# Substitutions in a minibinder against nucleoid-associated protein HOP22_04425

The target is the nucleoid-associated protein HOP22_04425 from Nitrospiraceae.

Target sequence: MKNPLGNMGNILKQAQAMQTKMAKVQEQASTKTATGTAGGGSVRVTANGAMEIVSIVIDPEVVKSGDVEMVQDLVMVASNDALKRAREVMAEEMKSVTGGMNVPGLL

Starting binder sequence: SSLEDAKLWVRMTGKEEGLEDVAKKAIEKMDEREEAFKEAGMSDQQLANAALYFYFTLAREARLSQ

The predicted pose of the binder on its target:
Amino acid sequence: MKNPLGNMGNILKQAQAMQTKMAKVQEQASTKTATGTAGGGSVRVTANGAMEIVSIVIDPEVVKSGDVEMVQDLVMVASNDALKRAREVMAEEMKSVTGGMNVPGLL
Amino acid sequence: SSLEDAKLWVRMTGKEEGLEDVAKKAIEKMDEREEAFKEAGMSDQQLANAALYFYFTLAREARLSQ
Repeated sequence: MKNPLGNMGNILKQAQAMQTKMAKVQEQASTKTATGTAGGGSVRVTANGAMEIVSIVIDPEVVKSGDVEMVQDLVMVASNDALKRAREVMAEEMKSVTGGMNVPGLL
Repeated sequence: SSLEDAKLWVRMTGKEEGLEDVAKKAIEKMDEREEAFKEAGMSDQQLANAALYFYFTLAREARLSQ
């Protein structure tokens, strides 16, 4: 007959292992990057796995047009694209934490 | 079951860490998805891991948003 403390001990070990794996992946998250673009590459945004924008590069030709609304739209699209791609990079890294399972709704 | 043990652990740990709302939210997300996960072929162990994953992810988000 299984000891009830042994059952909690097994879950505790699984939780500790998962926490350790997640901490390692998260510790390295800022070193993982993804790039999003808009306007045929005229705006390029780089995000990291910590969901931070780390760079924005805008073609000077687009800026010289003087169309501020267009620049704002392109940056927004490229930024969202970069963040989506960074989430996908982190989802791939997180597969080892869940035993190869993709967890819908949070990834 | 491993899933029920994981939910208990999440509730107890959430209470101990002052994250009861996070723990409840994690369990709710798991409860909402449990049937779909089972239909996708997830074992009892994988369901337990999913519940733990929801908790740790939501706990991290809560700490970051302060």

Every structure and binding effect described here comes from computation, and none has been measured.

## 1. What happens on changing binder tyrosine 53 to leucine and phenylalanine 56 to threonine?

Predicted binding is weaker, and the starting design remains the baseline. In the binder's third helix, Tyr53 rests against target Met18, Met22, Thr98, Leu106 and Leu107, while Phe56 covers target Ala15, Met18, Gln19 and Met22. The variant cannot be placed reliably. Smaller side chains probably leave this largely nonpolar surface uncovered, though their separate effects are unknown.

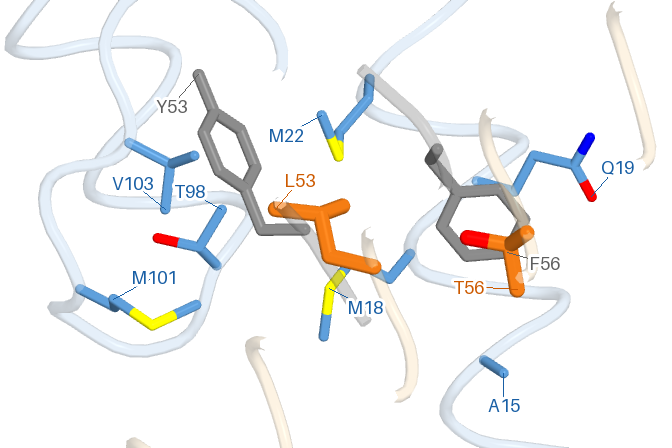
Tyrosine 53 to leucine and phenylalanine 56 to threonine near target Met18 and Met22, with old side chains gray, new ones orange and target residues blue. Dashes in these pictures mark polar contacts in a single prediction; the description keeps to bonds found in a majority of the models.

## 2. How does the binder fare with phenylalanine 54 to tyrosine and phenylalanine 56 to glutamine?

The modelled interface deteriorates, so neither substitution is kept. Binder Phe54 normally leans on Leu106 in the target's tail, but this variant finds no convincing position. Both substitutions bring polar groups to hydrophobic contacts, a plausible cost.

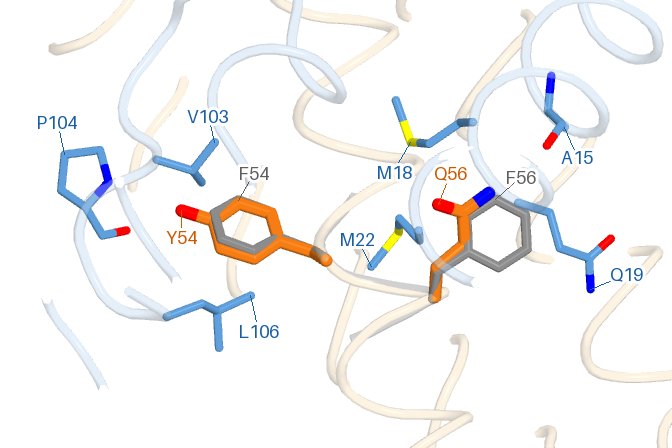
Phenylalanine 54 to tyrosine and phenylalanine 56 to glutamine, overlaid on the earlier pose near target Met18, Met22 and Leu106.

## 3. What does arginine 60 to serine do?

Predicted affinity is essentially unchanged, and the baseline stays. Arg60, in the binder's third helix, hydrogen-bonds to target Gln26, whereas the short serine makes no lasting contact. That bond seems to contribute little, perhaps because water can satisfy both partners.

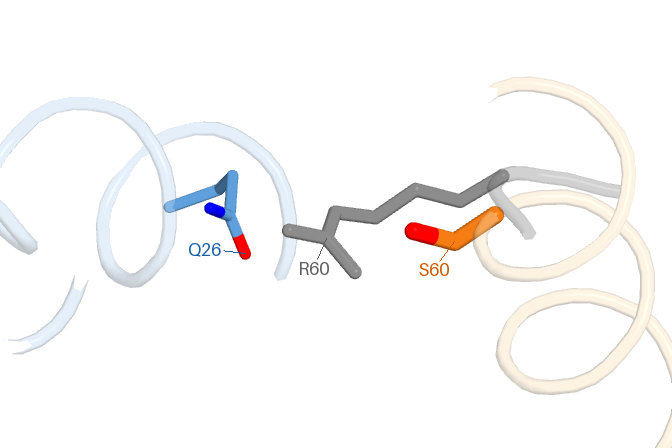
Arginine 60 to serine beside target Gln26.

## 4. What follows from asparagine 49 to tyrosine?

The design is less likely to bind, by the model, and is dropped. Binder Asn49 lies against target Met18. Rings often suit methionine, yet this variant has no dependable pose, so tyrosine may be too bulky here.

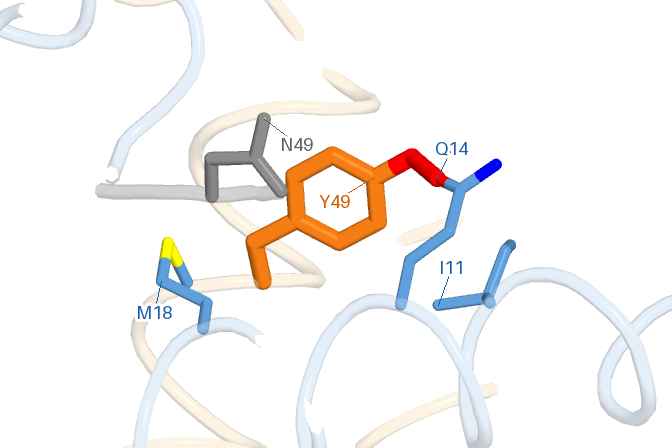
Asparagine 49 to tyrosine near target Ile11, Gln14 and Met18.

## 5. What about alanine 6 to methionine with alanine 50 to asparagine?

Predicted binding holds level, and the pair is not adopted. In the binder's first helix, Met6 packs against target Ile11, which alanine only grazed. Binder position 50 trades a faint touch on target Met101 for equally faint ones on Thr98 and Val103. Binder Asp5, Leu52 and Tyr53 lose contacts, possibly cancelling any gain.

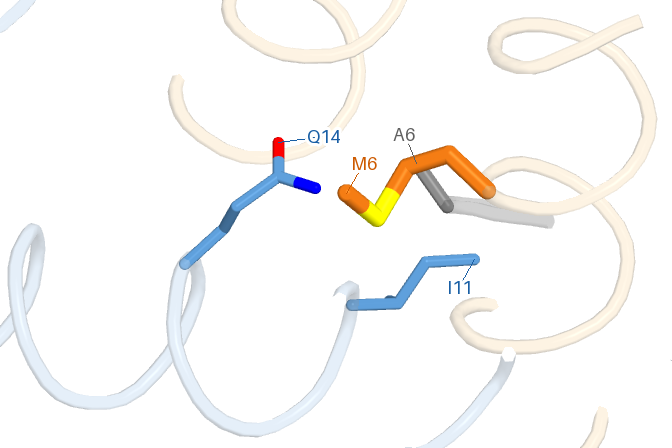
Alanine 6 to methionine near target Ile11 and Gln14.

## 6. What comes of phenylalanine 56 to leucine and arginine 60 to lysine?

Predicted affinity is lower, with no trustworthy pose, and the baseline stands. Since binder Arg60 was dispensable in step 3, suspicion falls on position 56. Leucine is hydrophobic but may lack the broad face needed to span target Ala15 to Met22.

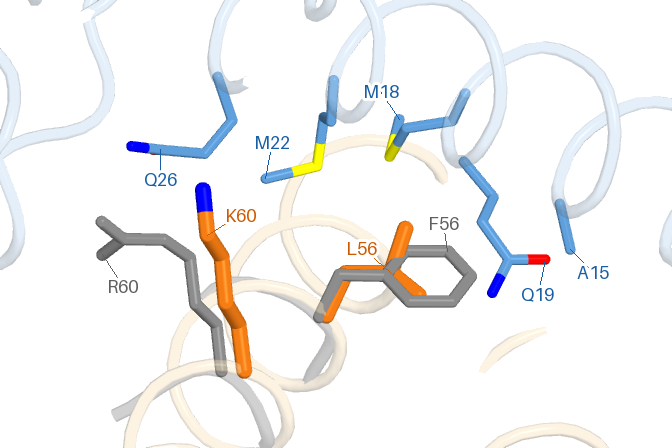
Phenylalanine 56 to leucine and arginine 60 to lysine, overlaid on the earlier pose near target Met18, Met22 and Gln26.

## 7. How do leucine 52 to valine and arginine 60 to lysine play out?

Predicted binding weakens, and both are discarded. Binder Leu52 nestles against target Gln14, Ala15 and Met18, while the variant's placement is uncertain. Valine is shorter and less suited to helices, making it the likelier cause, although lysine is not tested alone.

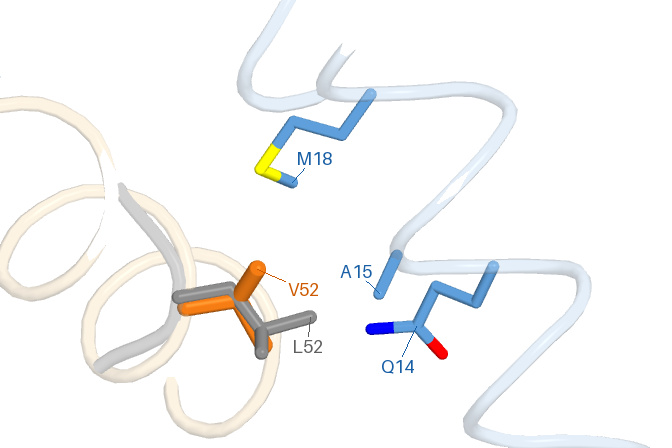
Leucine 52 to valine near target Gln14, Ala15 and Met18.

## 8. Where do tyrosine 53 to phenylalanine and threonine 57 to valine lead?

The modelled interface is about as good as before, so the baseline stays. Binder Phe53 keeps target Met18, Thr98 and Leu106, exchanging Met22 and Leu107 for Met94, Val97 and Val103. Binder Val57 meets target Leu106, where threonine merely brushed Met22. The tyrosine hydroxyl appears unnecessary in this setting.

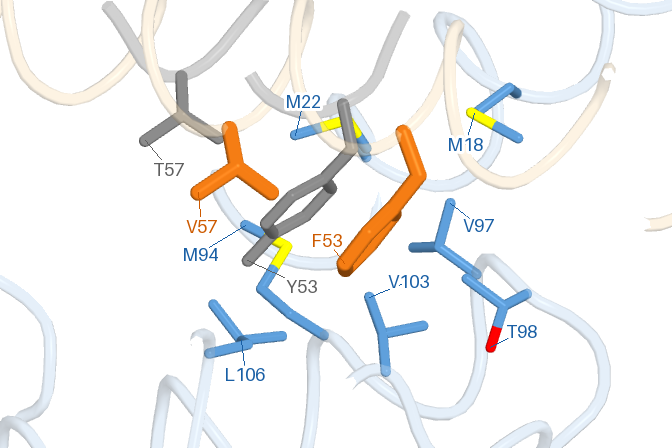
Tyrosine 53 to phenylalanine and threonine 57 to valine among target Met18, Met94, Val97 and Leu106.

## 9. What is the effect of tyrosine 53 to tryptophan?

Predicted affinity hardly moves, and tyrosine stays. Binder Trp53 retains the tyrosine's partners and adds target Val97. The site seems to accept different aromatic rings without rewarding extra size.

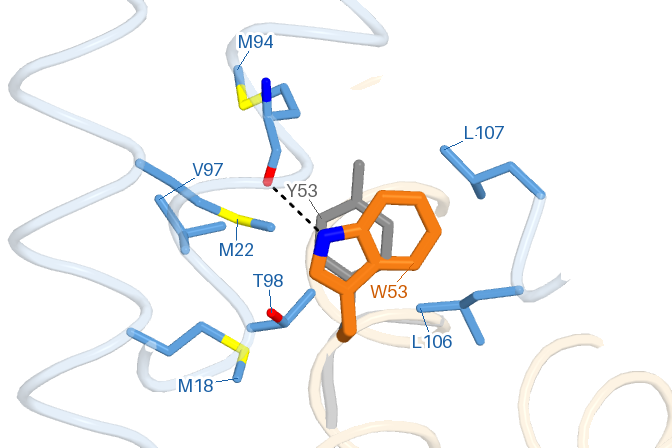
Tyrosine 53 to tryptophan among target Met18, Met22, Val97 and Leu106.

## 10. What happens with arginine 60 to tryptophan?

Predicted binding is stronger, and this design becomes the baseline. Binder Trp60 still hydrogen-bonds to target Gln26 and now packs against Gln26, Met90 and Met94. Its indole offers both a hydrogen-bond donor and a wide nonpolar face, which probably suits this mixed patch. Elsewhere, binder Gln45 bonds to target Asn10, and binder Leu64 reaches target Met51.

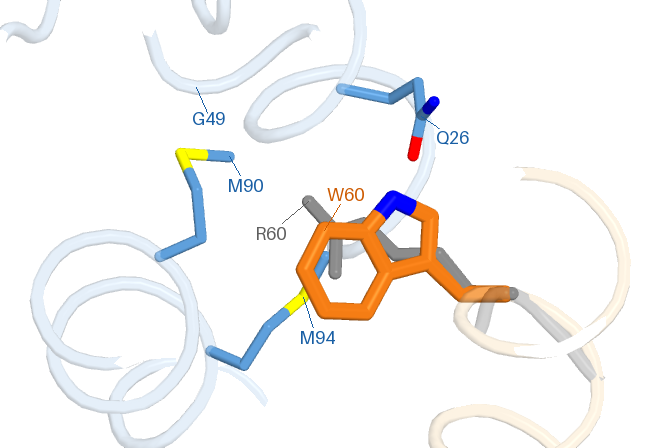
Arginine 60 to tryptophan near target Gln26, Met90 and Met94, with the old binder overlaid on the new pose.

## 11. What do tyrosine 53 to histidine and threonine 57 to phenylalanine bring?

The modelled interface improves greatly, and both are carried forward. Binder His53 keeps target Leu106 and Leu107, adds Met18, Met22 and Lys95, and hydrogen-bonds to the backbone of Met94, Lys95 and Val97. Binder Phe57 lies against target Ala91, Met94, Lys95 and Leu107, where threonine made almost no contact. Filling that space and pairing with the backbone could both help, but the credit cannot be divided.

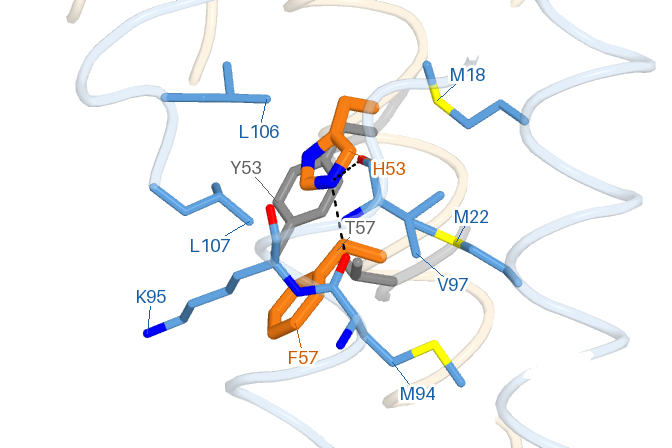
Tyrosine 53 to histidine and threonine 57 to phenylalanine near target Met94, Lys95, Val97 and Leu107.

## 12. How does tryptophan 60 to phenylalanine turn out?

Predicted affinity is far lower, so tryptophan stays. Binder Phe60 still touches target Met90 and Met94 but loses Ala91 and cannot hydrogen-bond to Gln26. Binder His53 also loses its bond to the target's Met94 backbone. A ring alone appears insufficient, with the indole's size and donor both possible reasons.

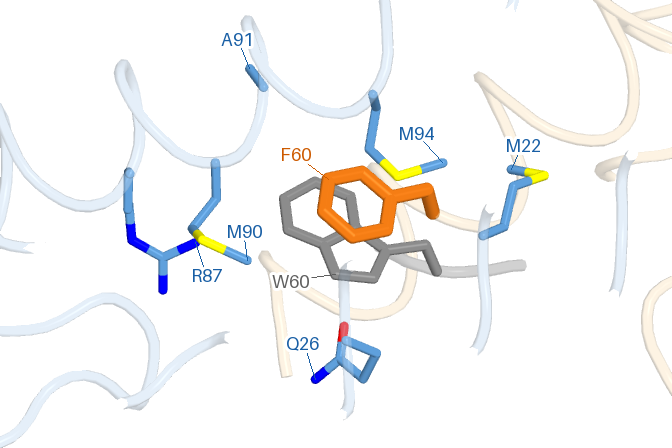
Tryptophan 60 to phenylalanine near target Gln26, Met90, Ala91 and Met94.

## 13. What results from phenylalanine 54 to leucine?

The design is more likely to bind, by the model, and becomes the baseline. Binder Leu54 keeps target Leu106 and gives up Leu107. Meanwhile binder Phe37 gains target Val103, and binder Ala50 gains target Leu106. The smaller side chain may let the target's tail settle closer.

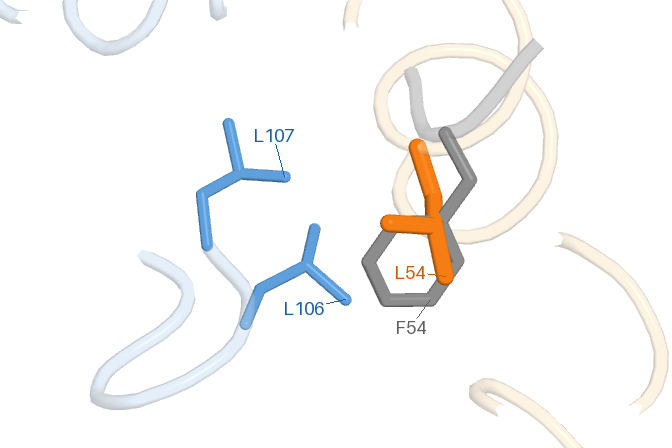
Phenylalanine 54 to leucine beside target Leu106 and Leu107.

## 14. What about tryptophan 60 to glutamate?

Predicted binding is much weaker, and the substitution is rejected. The model can no longer position the binder with confidence. Glutamate removes the ring that covered target Met90, Ala91 and Met94, and its charge is probably costly against that nonpolar patch.

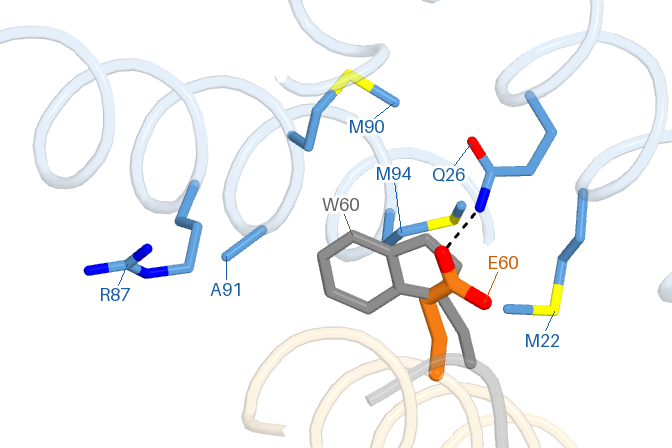
Tryptophan 60 to glutamate near target Gln26, Met90, Ala91 and Met94.

## 15. What does glutamine 45 to serine do?

Predicted affinity stays about the same, as does the baseline. Binder Gln45, early in the third helix, only skims target Asn10 and Gln14, and serine skims just Gln14. Little seems to depend on this peripheral position.

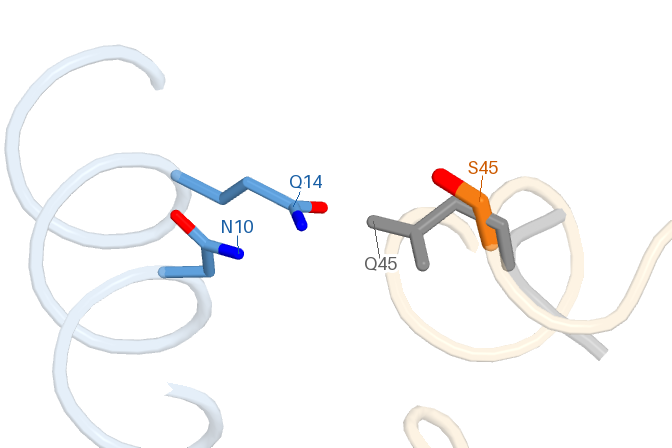
Glutamine 45 to serine near target Asn10 and Gln14.

## 16. How does the binder respond to alanine 6 to leucine and leucine 64 to phenylalanine?

The modelled interface deteriorates sharply, and neither is kept. Binder Leu6 contacts target Ile11 as alanine did, while binder position 64 switches from target Arg87 to Gln26. Binder Trp9, Met42 and Ala50 lose contacts as Met30, Arg33 and Leu52 gain them. The added bulk may shift the whole binder, but the contacts do not single out a cause.

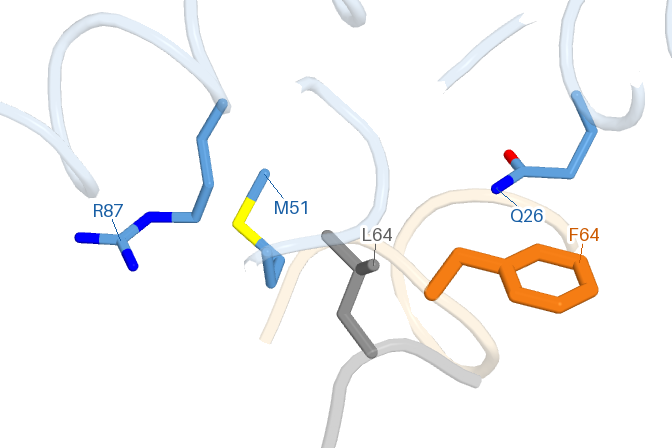
Leucine 64 to phenylalanine near target Gln26, Met51 and Arg87.

## 17. What follows from histidine 53 to tyrosine with tryptophan 60 to arginine?

By the model, this design is far less likely to bind, and the baseline stands. Binder Arg60 keeps the hydrogen bond to target Gln26 but abandons Met90, Ala91 and Met94. Binder Tyr53 still packs widely but lacks histidine's bond to the target's Met94 backbone. Steps 12 and 14 suggest that losing tryptophan explains much of the drop.

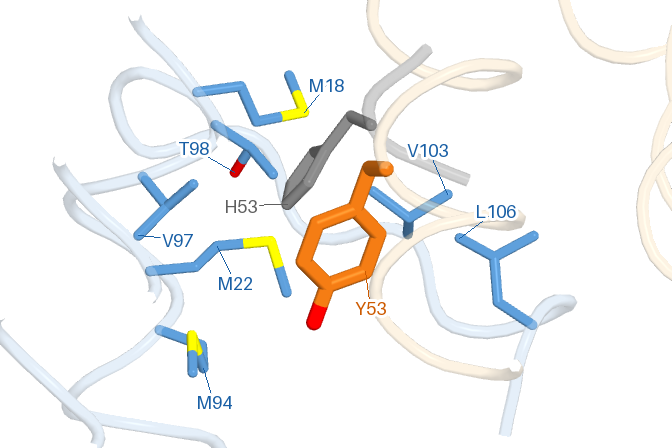
Histidine 53 to tyrosine among target Met18, Met22, Met94 and Leu106.

## 18. What is the effect of aspartate 5 to tyrosine?

Predicted affinity is lower, so aspartate stays. In the binder's first helix, Asp5 hydrogen-bonds to target Asn7. Tyrosine packs against target Asn7 and Met8 without that bond, and the extra packing apparently fails to compensate.

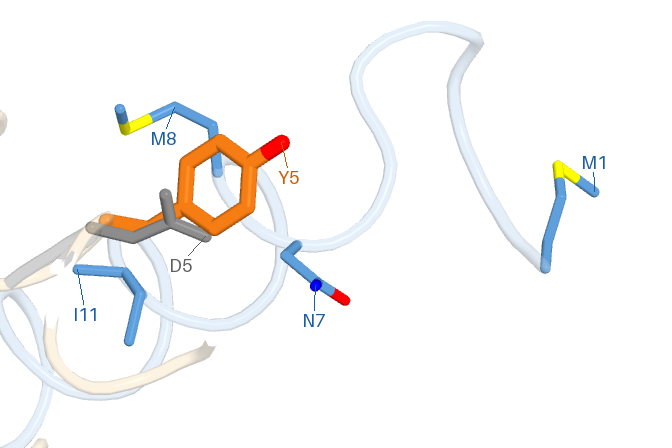
Aspartate 5 to tyrosine near target Asn7 and Met8.

## 19. What comes of phenylalanine 37 to tryptophan with histidine 53 to tyrosine?

Predicted binding is stronger, and both are kept. In the binder's second helix, Trp37 retains target Val103 and Leu106 and adds a hydrogen bond to the Pro104 backbone, which phenylalanine cannot make. Binder Tyr53 sits among target Met22, Met94, Lys95, Met101, Leu106 and Leu107, bonding to the backbone of Ala91 instead of Met94. Neither substitution is isolated, but tyrosine is evidently acceptable alongside binder Trp60.

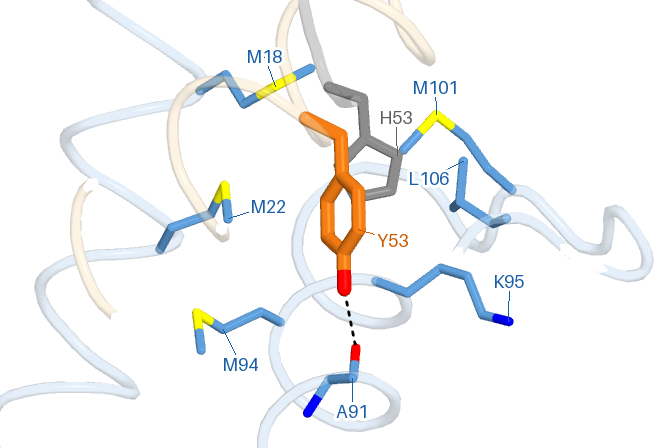
Histidine 53 to tyrosine near target Met22, Ala91, Met94 and Leu106.

## What does this target want from a binder?

The best design overall comes from step 19, with predicted binding far stronger than at the start. It carries Trp37, Leu54, Phe57 and Trp60, with position 53 back at tyrosine.

Final binder sequence: SSLEDAKLWVRMTGKEEGLEDVAKKAIEKMDEREEAWKEAGMSDQQLANAALYLYFFLAWEARLSQ

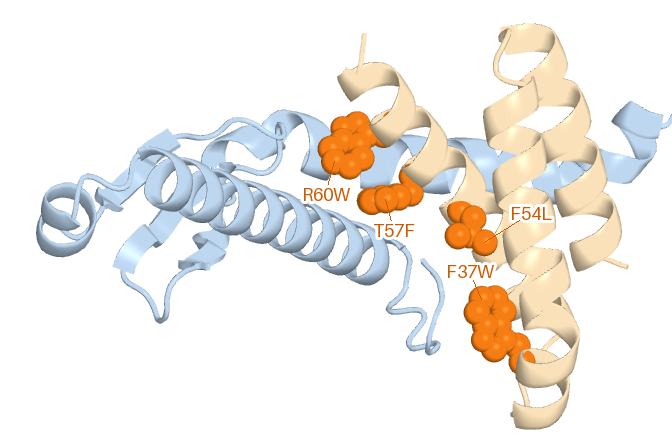
The final complex, with the target pale blue, the binder pale orange and side chains that differ from the start as orange spheres.

The predictions favor broad hydrophobic coverage of the target's methionine-rich helices, mainly from the binder's third helix. Binder Leu52 and Phe56 cover the stretch around target Ala15 and Met18, helped by Trp9 from the first helix. Binder Phe57 and Trp60 cover the patch around target Met90 and Met94, with tryptophan the clear preference at 60. Between these patches, binder position 53 suits an aromatic ring, and the best designs use one that can hydrogen-bond to the target's backbone.

At the target's tail, the model prefers leucine to phenylalanine at binder position 54, and the best design adds Trp37 to combine packing with a backbone bond. Polar contacts line the edges, including a salt bridge from binder Glu61 to target Arg87.

The predictions argue against replacing binder Trp60 or putting tyrosine at 5 or 49. On the less direct evidence of paired substitutions, they also discourage shrinking 52 or 56 and enlarging 6 and 64 together.